The target is the divalent-cation tolerance protein CutA from Verrucomicrobiota: MKLALTTFATQEEAAAVVRQLLEERVIACGTILPPARSLYVWHGKVEDSTESVVLLKTGASRLDDLRERLLALHPYDTPEFVVLDPETASPAYLAWVRQSCGE

The starting binder is an antibody Fv: VH: EVQLVESGGGLVQPGGSLRLSCAASGFTLGLYDMHWVRQAPGQGLEWVAYILKGGRYTSYADSVKGRFTISADTSKNTAYLQMNSLRAEDTAVYYCARDQEIKSPRTRRDSLEYWGQGTLVTVSS VL: DIQMTQSPSSLSASVGDRVTITCRASQSISDLLAWYQQKPGKAPKLLIYSASSLQSGVPSRFSGSRSGTDFTLTISSLQPEDFATYYCQQYDFLLLQWTFGQGTKVEIK

Here is the predicted structure of the unmutated complex.
Amino acid sequence: MKLALTTFATQEEAAAVVRQLLEERVIACGTILPPARSLYVWHGKVEDSTESVVLLKTGASRLDDLRERLLALHPYDTPEFVVLDPETASPAYLAWVRQSCGE
Amino acid sequence: EVQLVESGGGLVQPGGSLRLSCAASGFTLGLYDMHWVRQAPGQGLEWVAYILKGGRYTSYADSVKGRFTISADTSKNTAYLQMNSLRAEDTAVYYCARDQEIKSPRTRRDSLEYWGQGTLVTVSS
Amino acid sequence: DIQMTQSPSSLSASVGDRVTITCRASQSISDLLAWYQQKPGKAPKLLIYSASSLQSGVPSRFSGSRSGTDFTLTISSLQPEDFATYYCQQYDFLLLQWTFGQGTKVEIK
Repeated sequence: MKLALTTFATQEEAAAVVRQLLEERVIACGTILPPARSLYVWHGKVEDSTESVVLLKTGASRLDDLRERLLALHPYDTPEFVVLDPETASPAYLAWVRQSCGE
Repeated sequence: EVQLVESGGGLVQPGGSLRLSCAASGFTLGLYDMHWVRQAPGQGLEWVAYILKGGRYTSYADSVKGRFTISADTSKNTAYLQMNSLRAEDTAVYYCARDQEIKSPRTRRDSLEYWGQGTLVTVSS
Repeated sequence: DIQMTQSPSSLSASVGDRVTITCRASQSISDLLAWYQQKPGKAPKLLIYSASSLQSGVPSRFSGSRSGTDFTLTISSLQPEDFATYYCQQYDFLLLQWTFGQGTKVEIK
């Protein structure tokens, strides 16, 4: 399985995209964290934004499909898509993830 | 400095085809989403087509789906609208438009900041 | 089809008046709405993006707001150069569709 991090401007946008990705079976789960502050430098200026962080869980074979669908559906022009590779997962959970993504 | 110049409009018979060009200058076209928006004489604005930067994803208004194709040639810094099976109701001024300037990684693609002057397409029998 | 119901279709106002134009989205899950001004024979000009963010170079008498699926453009004190047609536009990121309202023509009284 793979994990992917992304962020949205609002909880509502996050939930809408996660729901759509679930319906398309490109993810097994999308966990929407409580609102967070993102601080970063842009053109020499520190920006401070409130965002919704999302952790997406998918089958390894669906990662390219997930990337393409997320980039198309995401309201941000340059959305975050950071992939994490779990060292291990419990066998039952891994089986559920694979089944949910049509693996 | 950012400029969009449409060309290729004209008179065409129903069922005919026409290809519009949108020449971009002052920015790299492949880094921005591009749109076509049309306006029939005396009428409101109608969004027509969209191409995601990188060119791998497109979308269309239902009124043109299956007949129109948006594309981009990054080597020519030009976007295109191929219009097939033209109908009288396709008569309009066609604008190309670019999404807003990217001001941060959180800039959203909800608005059209730069517009061309438009090119007139007339479909008449 | 996503629909934007823009009201009124036209209005007459005097210089100095407060003008309010409303768009109701048939579906909105976000503040992804823009407002444009168009003068005859010209391309539209972006005024407001993300429901309430003022575009660079646009006078501060223009403002935008949202309440649920209802979006409002306000001109706090109408100026002679503000006589134009105004359009809202929603971005539906799930369908990858952009939908304009029907327009509101603002005329001098």

Binder residues carry H: or L: for the heavy or light chain and are numbered sequentially along each; target residues have no prefix. The site centers on the loop from His74 to Thr78. On one side lie the strand residues Tyr40, Trp42, Ser49 and Glu51, and on the other are helices bearing Glu13 to Val17 and Glu68 to Leu73. CDR-H3 covers the loop and strands, CDR-H2 reaches Asp77 and the Glu68 helix, and the light chain lies mainly against the Glu13 helix. All structures and effects on binding here are computed, not measured.

## Variant 1

Proline in place of H:Ile102 and leucine in place of H:Arg108, both in CDR-H3, are together predicted to strengthen binding. The isoleucine rests against Asp77, which the proline only grazes. The leucine gives up the arginine's salt bridge to Glu13 and its contact with Ala9, but stays against Pro75 and Tyr76.

A nonpolar side chain may suit those rings, and proline may stiffen the loop, though neither substitution is tested alone. Both enter the working design.

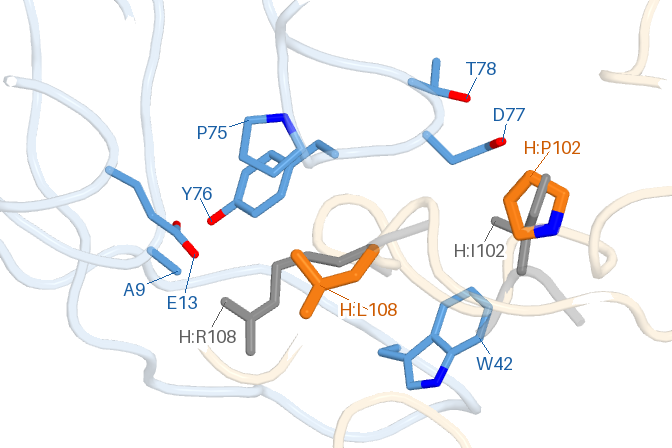
Leucine in place of H:Arg108 and proline in place of H:Ile102 near Glu13, Pro75, Tyr76 and Asp77, with old side chains gray, new ones orange and target residues blue. Here and below, any dashes link polar atoms that lie close in one sampled model; only those that persist from model to model count as bonds in the text.

## Variant 2

With alanine in place of H:Thr107 and serine in place of H:Arg109 in CDR-H3, plus lysine in place of L:Leu96 in CDR-L3, predicted affinity is much lower. In the working design, H:Arg109 hydrogen-bonds to the backbone of Leu71 and His74, while its own main chain pairs with that of Pro75. H:Thr107 makes a similar main-chain bond to Asp77, and L:Leu96 just brushes Ala72.

The variant cannot be placed reliably on the target, so its contacts are unknown. Serine's short reach is one plausible cause.

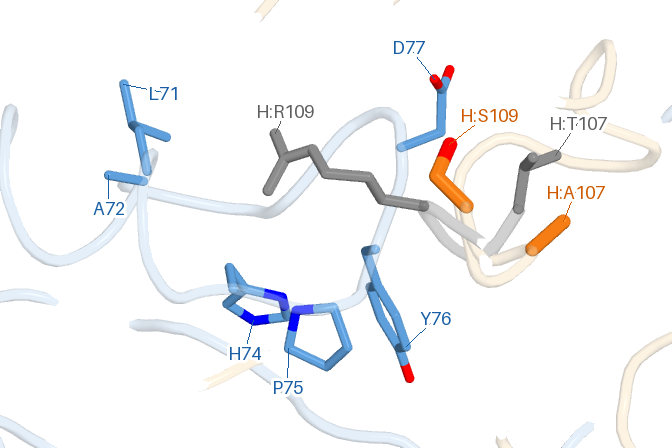
Serine in place of H:Arg109 and alanine in place of H:Thr107, near Leu71, His74, Pro75 and Asp77.

## Variant 3

Leucine in place of H:Arg109, on its own, is expected to reduce affinity sharply. No dependable binding geometry emerges, but the chemistry suggests a reason. The arginine points at the end of a helix, where exposed backbone carbonyls typically welcome hydrogen-bond donors and positive charge. A leucine side chain offers neither.

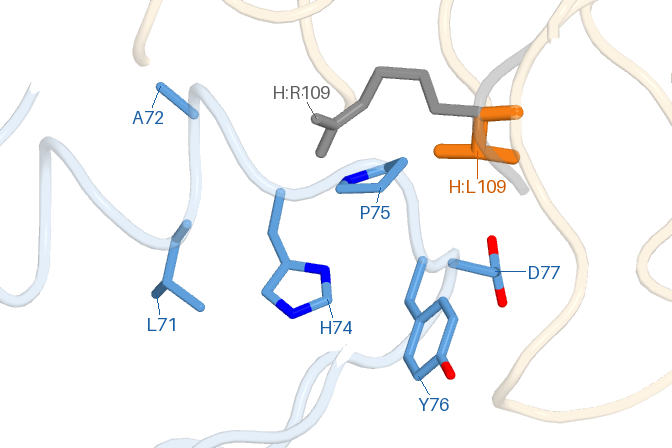
Leucine in place of H:Arg109, beside Leu71, Ala72 and His74.

## Variant 4

Isoleucine in place of L:Phe93, in CDR-L3, is computed to be strongly unfavorable. The phenyl ring spans Glu13, Ala16, Val17 and Pro75, bridging a helix and the central loop. Isoleucine keeps all but Glu13. Elsewhere H:Pro105 leaves Tyr40, while CDR-H3 gains some packing on the loop.

These shifts are modest for so large an effect. Perhaps a broad, flat ring fills this surface better than a smaller branched side chain.

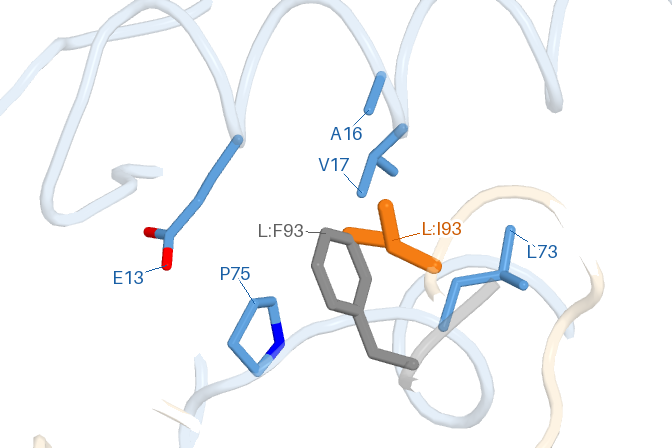
Isoleucine in place of L:Phe93, with Glu13, Ala16, Val17 and Pro75.

## Variant 5

Lysine in place of H:Arg106, in CDR-H3, leaves predicted affinity about the same. Both residues lie against Tyr40 and Tyr76 and form a salt bridge with Glu51. Lysine lacks the arginine's hydrogen bonds to Ser49, Tyr76 and the Thr50 backbone, which suggests that these matter less than a long side chain with a positive tip. The working design keeps arginine.

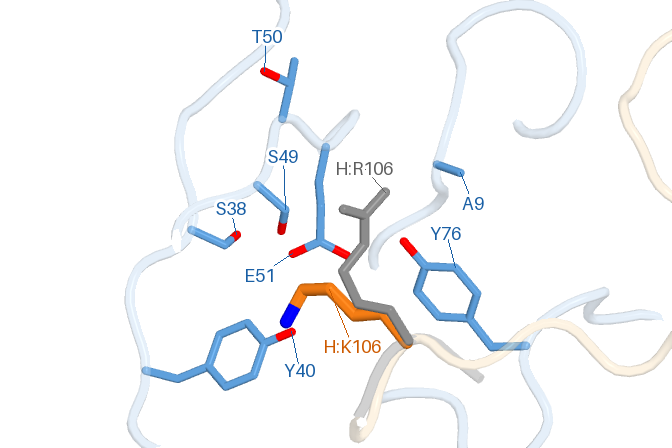
Lysine in place of H:Arg106, among Tyr40, Ser49, Glu51 and Tyr76.

## Variant 6

This variant has histidine in place of H:Lys53 in CDR-H2, with leucine in place of H:Lys103 and histidine in place of H:Arg106 in CDR-H3, and is predicted to weaken binding. H:His53 loses the lysine's salt bridge and backbone hydrogen bond to Asp77. H:His106 hydrogen-bonds to Tyr40, Ser49 and Glu51 but forms no salt bridge. H:Leu103 preserves the main-chain bond to Trp42.

Histidine is shorter and mostly neutral, so the lost charge pairs are the likely cost, though their shares cannot be separated.

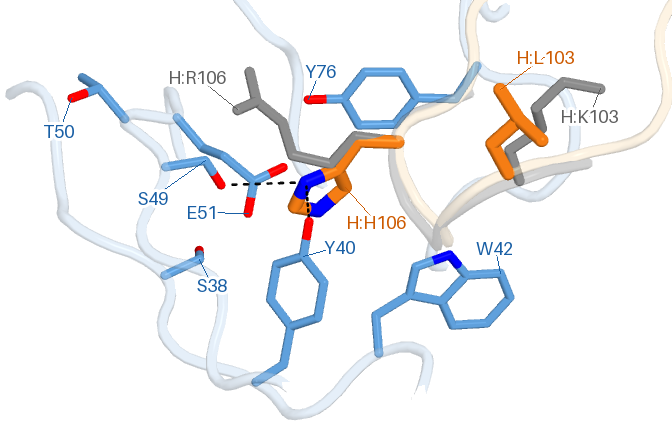
Histidine in place of H:Arg106 and leucine in place of H:Lys103, near Tyr40, Trp42 and Glu51.

## Variant 7

Glutamate in place of H:Tyr57 in CDR-H2, tryptophan in place of H:Lys103 and glutamine in place of H:Arg109 are expected to reduce affinity greatly. The modelled complex is too uncertain to read. The tyrosine had covered Glu68, Arg69 and Ala72, so glutamate would trade that packing for a negative charge near Glu68. Glutamine can donate hydrogen bonds but lacks the arginine's charge. Either could contribute, as could the tryptophan.

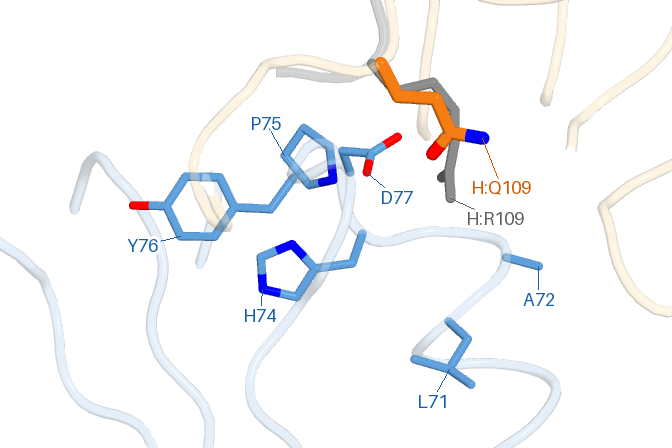
Glutamine in place of H:Arg109, near Leu71, His74 and Pro75.

## Variant 8

Tyrosine in place of H:Arg106, paired with tryptophan in place of L:Leu32 in CDR-L1, gives a far lower predicted affinity. No trustworthy arrangement of the complex is found. Tyrosine cannot reproduce the salt bridge to Glu51, and tryptophan may be too bulky where the leucine meets Pro75.

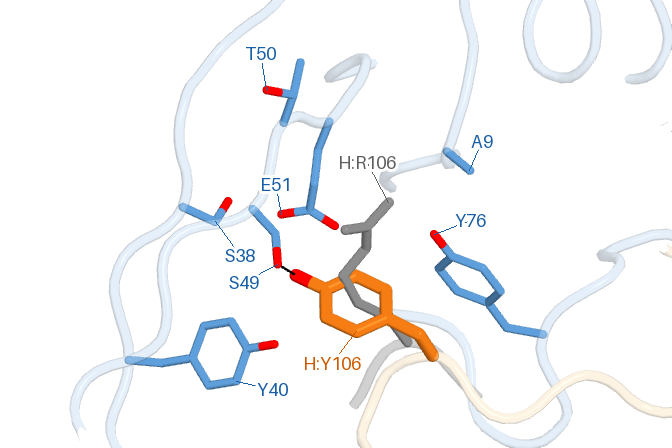
Tyrosine in place of H:Arg106, with Tyr40, Glu51 and Tyr76.

## Variant 9

Tyrosine in place of H:Arg109 is predicted to weaken binding severely. As with leucine here, the antibody finds no well-defined position on the target. A hydroxyl on a rigid ring is apparently a poor stand-in for a flexible, charged donor at the Leu71 and His74 backbone.

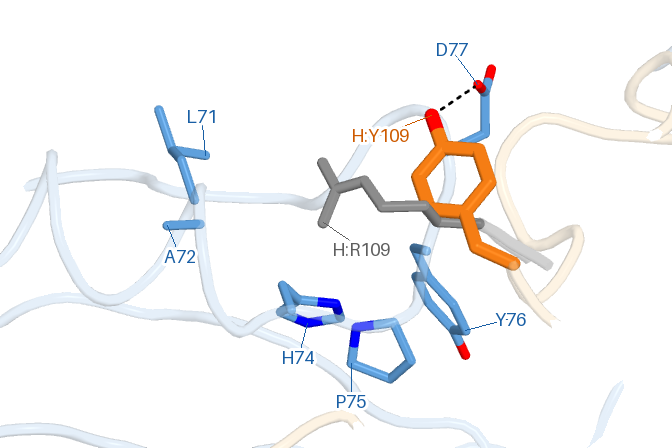
Tyrosine in place of H:Arg109, beside Leu71, His74 and Pro75.

## Variant 10

Combining tyrosine in place of H:Arg109 with histidine in place of L:Phe93 is computed to be highly unfavorable. The new contacts cannot be assigned with confidence. Histidine would bring a smaller, polar ring to Val17 and Pro75, but the tyrosine alone already causes a large predicted loss, so little can be learned about the histidine.

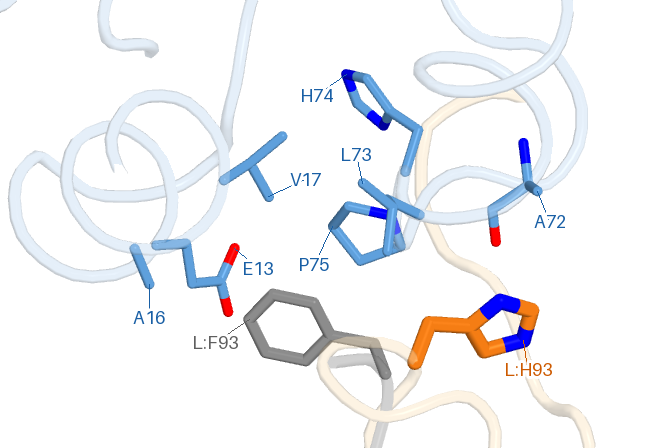
Histidine in place of L:Phe93, near Glu13, Ala16, Val17 and Pro75.

## Variant 11

With glutamate in place of H:Arg106 and valine in place of L:Leu94 in CDR-L3, predicted affinity is lower. The glutamate still lies against Tyr40 and Tyr76 and hydrogen-bonds to Ser49, but it now faces Glu51 with the same charge. The shorter valine only skims Ala16, where leucine had packed. Repulsion and looser packing may both play a part.

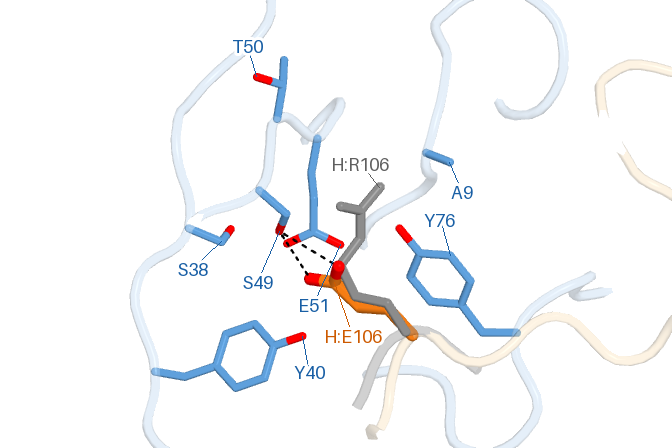
Glutamate in place of H:Arg106, among Tyr40, Ser49, Glu51 and Tyr76.

## Variant 12

Asparagine in place of H:Asp99 and lysine in place of H:Arg109 in CDR-H3, with leucine in place of L:Ile29 in CDR-L1, are expected to enhance affinity. Asparagine removes a negative charge close to Asp77. Lysine keeps the arginine's bonds to the target backbone, adds one to Ala72, and settles against Tyr76 and Asp77. L:Leu29 makes only a glancing contact with Glu13, and L:Phe93 slips off Ala16.

Less repulsion and a good fit of the compact ammonium group at the helix end are both plausible, but neither is isolated. All three substitutions join the working design.

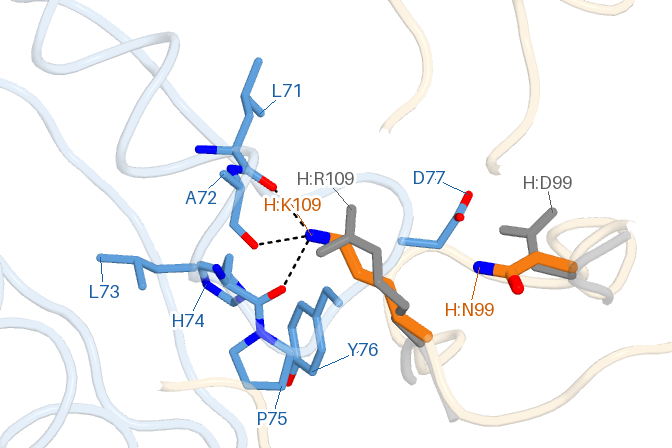
Lysine in place of H:Arg109 and asparagine in place of H:Asp99, with the stretch from Leu71 to Asp77.

## Variant 13

Arginine in place of H:Ser104 in CDR-H3 and valine in place of L:Leu96 are computed to be unfavorable. The arginine leans on Trp42 as the serine does, and the valine sits more closely on Ala72 and Leu73 than the leucine. H:Tyr57 loses its packing on Glu68 but gains a hydrogen bond to Arg69, and other contacts form nearby. The contacts do not explain this result.

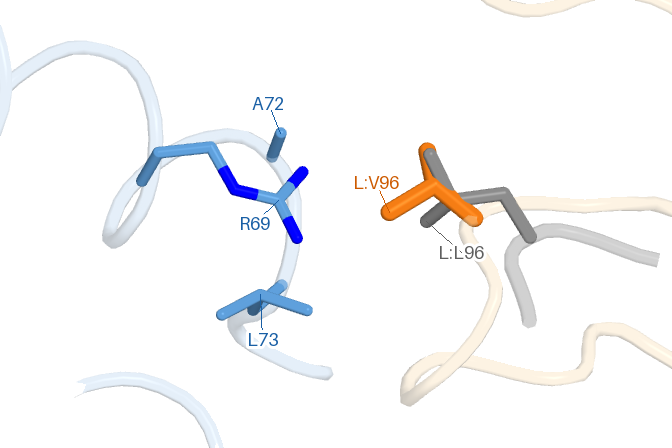
Valine in place of L:Leu96, near Arg69, Ala72 and Leu73.

## Variant 14

Glutamine in place of H:Lys103 is predicted to leave binding essentially unchanged. In the working design the lysine lies against Trp42, whereas glutamine bonds to it through the main chain, as lysine and leucine do in earlier models. The side chain seems to matter little, and lysine stays.

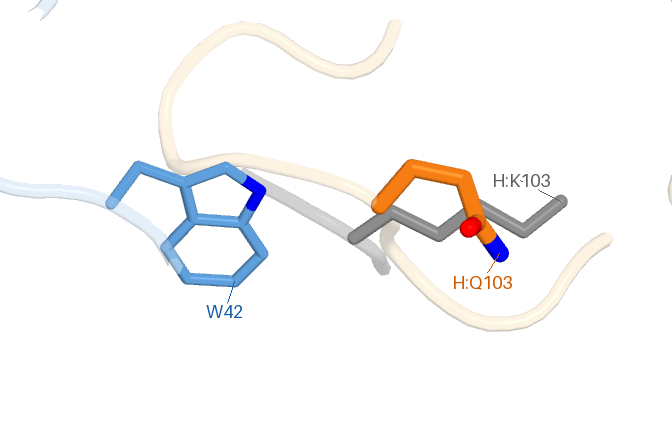
Glutamine in place of H:Lys103, beside Trp42.

## Variant 15

Phenylalanine in place of L:Leu33, in CDR-L1, is predicted to strengthen binding. Neither residue makes a lasting contact with the target. L:Leu94 gains packing on Val17, but that also happens in variant 14 without a predicted benefit. This position usually faces into the antibody domain, so the larger ring may act indirectly by supporting the light-chain loops. The substitution is carried forward.

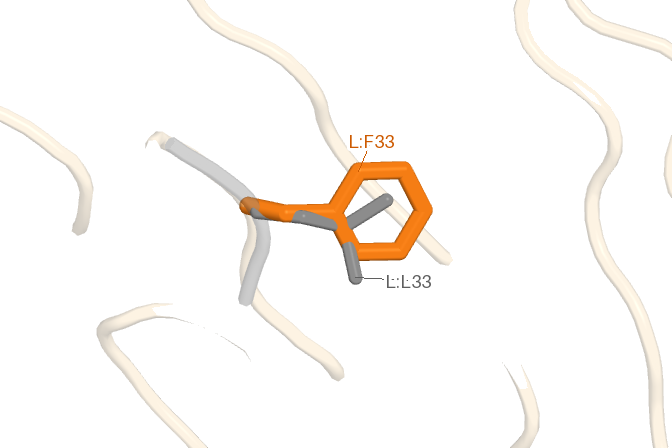
Phenylalanine in place of L:Leu33, with no target residue close enough to show.

## Variant 16

Tryptophan in place of H:Lys103 and tyrosine in place of H:Thr107 are expected to reduce affinity. Their main-chain hydrogen bonds, to Trp42 and Asp77 respectively, both survive, so the contacts offer no clear cause. The large rings gain no packing and might strain CDR-H3.

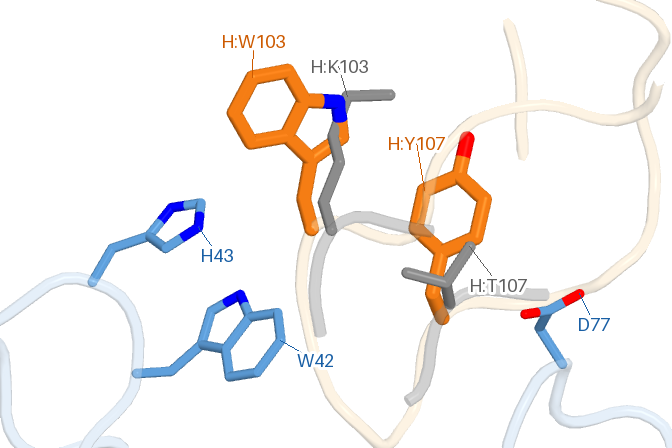
Tyrosine in place of H:Thr107 and tryptophan in place of H:Lys103, near Trp42, His43 and Asp77.

## Variant 17

With leucine in place of H:Arg106 and arginine in place of L:Leu32, predicted affinity is much lower. The leucine still touches Tyr40, Glu51 and Tyr76, but the salt bridge is gone. L:Arg32 stays on Pro75 and forms its own salt bridge with Glu13. Meanwhile H:Leu108 leaves Pro75, H:Lys109 loses its bond to Leu71, and H:Arg56 comes off Glu68. The new charge pair apparently cannot offset the lost one and the looser hold on the loop.

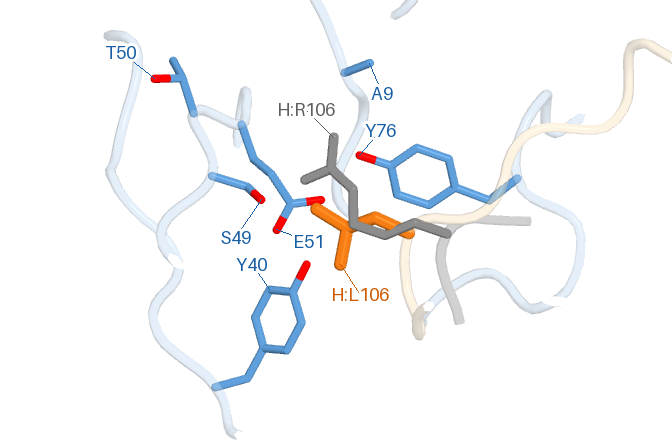
Leucine in place of H:Arg106, with Tyr40, Glu51 and Tyr76.

## Variant 18

Arginine in place of H:Lys53 is computed to be roughly neutral. It reproduces the salt bridge to Asp77 and the hydrogen bond to that residue's backbone. H:Asp33 no longer sits close to Asp77, without evident gain. Either cation seems to serve, and the working design retains lysine.

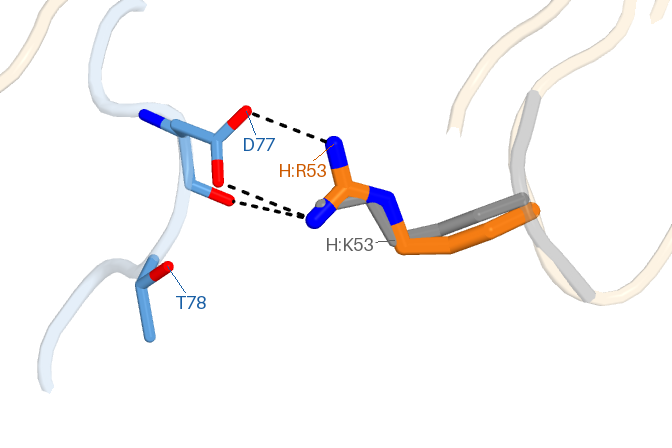
Arginine in place of H:Lys53, beside Asp77 and Thr78.

## The resulting design

The best design overall is variant 15: VH: EVQLVESGGGLVQPGGSLRLSCAASGFTLGLYDMHWVRQAPGQGLEWVAYILKGGRYTSYADSVKGRFTISADTSKNTAYLQMNSLRAEDTAVYYCARNQEPKSPRTLKDSLEYWGQGTLVTVSS VL: DIQMTQSPSSLSASVGDRVTITCRASQSLSDLFAWYQQKPGKAPKLLIYSASSLQSGVPSRFSGSRSGTDFTLTISSLQPEDFATYYCQQYDFLLLQWTFGQGTKVEIK

It differs from the start by H:Asn99, H:Pro102, H:Leu108, H:Lys109, L:Leu29 and L:Phe33. Its predicted affinity is much higher than that of the starting antibody, although confidence in the modelled interface is only moderate.

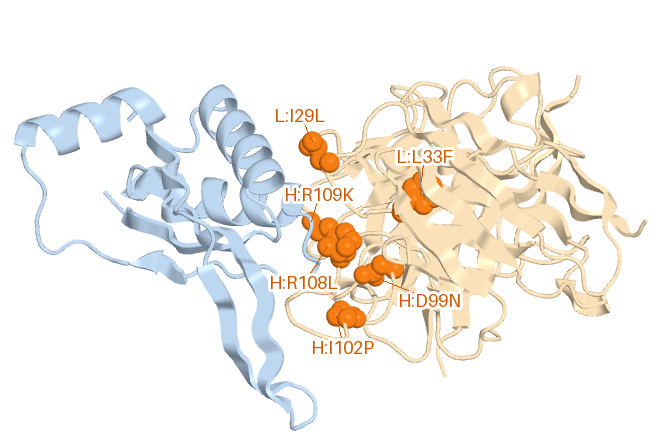
The whole final complex, with the target pale blue, the binder pale orange and side chains that differ from the start as orange spheres.

The predictions favor a binder that grips the His74 to Asp77 loop and places positive charges precisely. At H:109 that means lysine or arginine donating hydrogen bonds to the backbone around Leu71 and His74. At H:106 it means a long cation lying against Tyr40 and Tyr76 to reach Glu51, and at H:53 another to pair with Asp77. Neutral H:Asn99, which hydrogen-bonds to Asp77 in the final model, fits this acidic surface too.

Around Pro75 the predictions favor nonpolar packing, most clearly phenylalanine at L:93, accompanied by leucines at H:108 and L:32. They also favor phenylalanine at L:33, behind the interface. H:103 and H:107 engage the target mainly through their backbones, and making both aromatic is predicted to cost affinity. Above all, the predictions argue against an uncharged residue at H:109 or trading the L:93 ring for a smaller aliphatic group. They also disfavor neutral or acidic residues at H:106, though those appear only alongside other substitutions.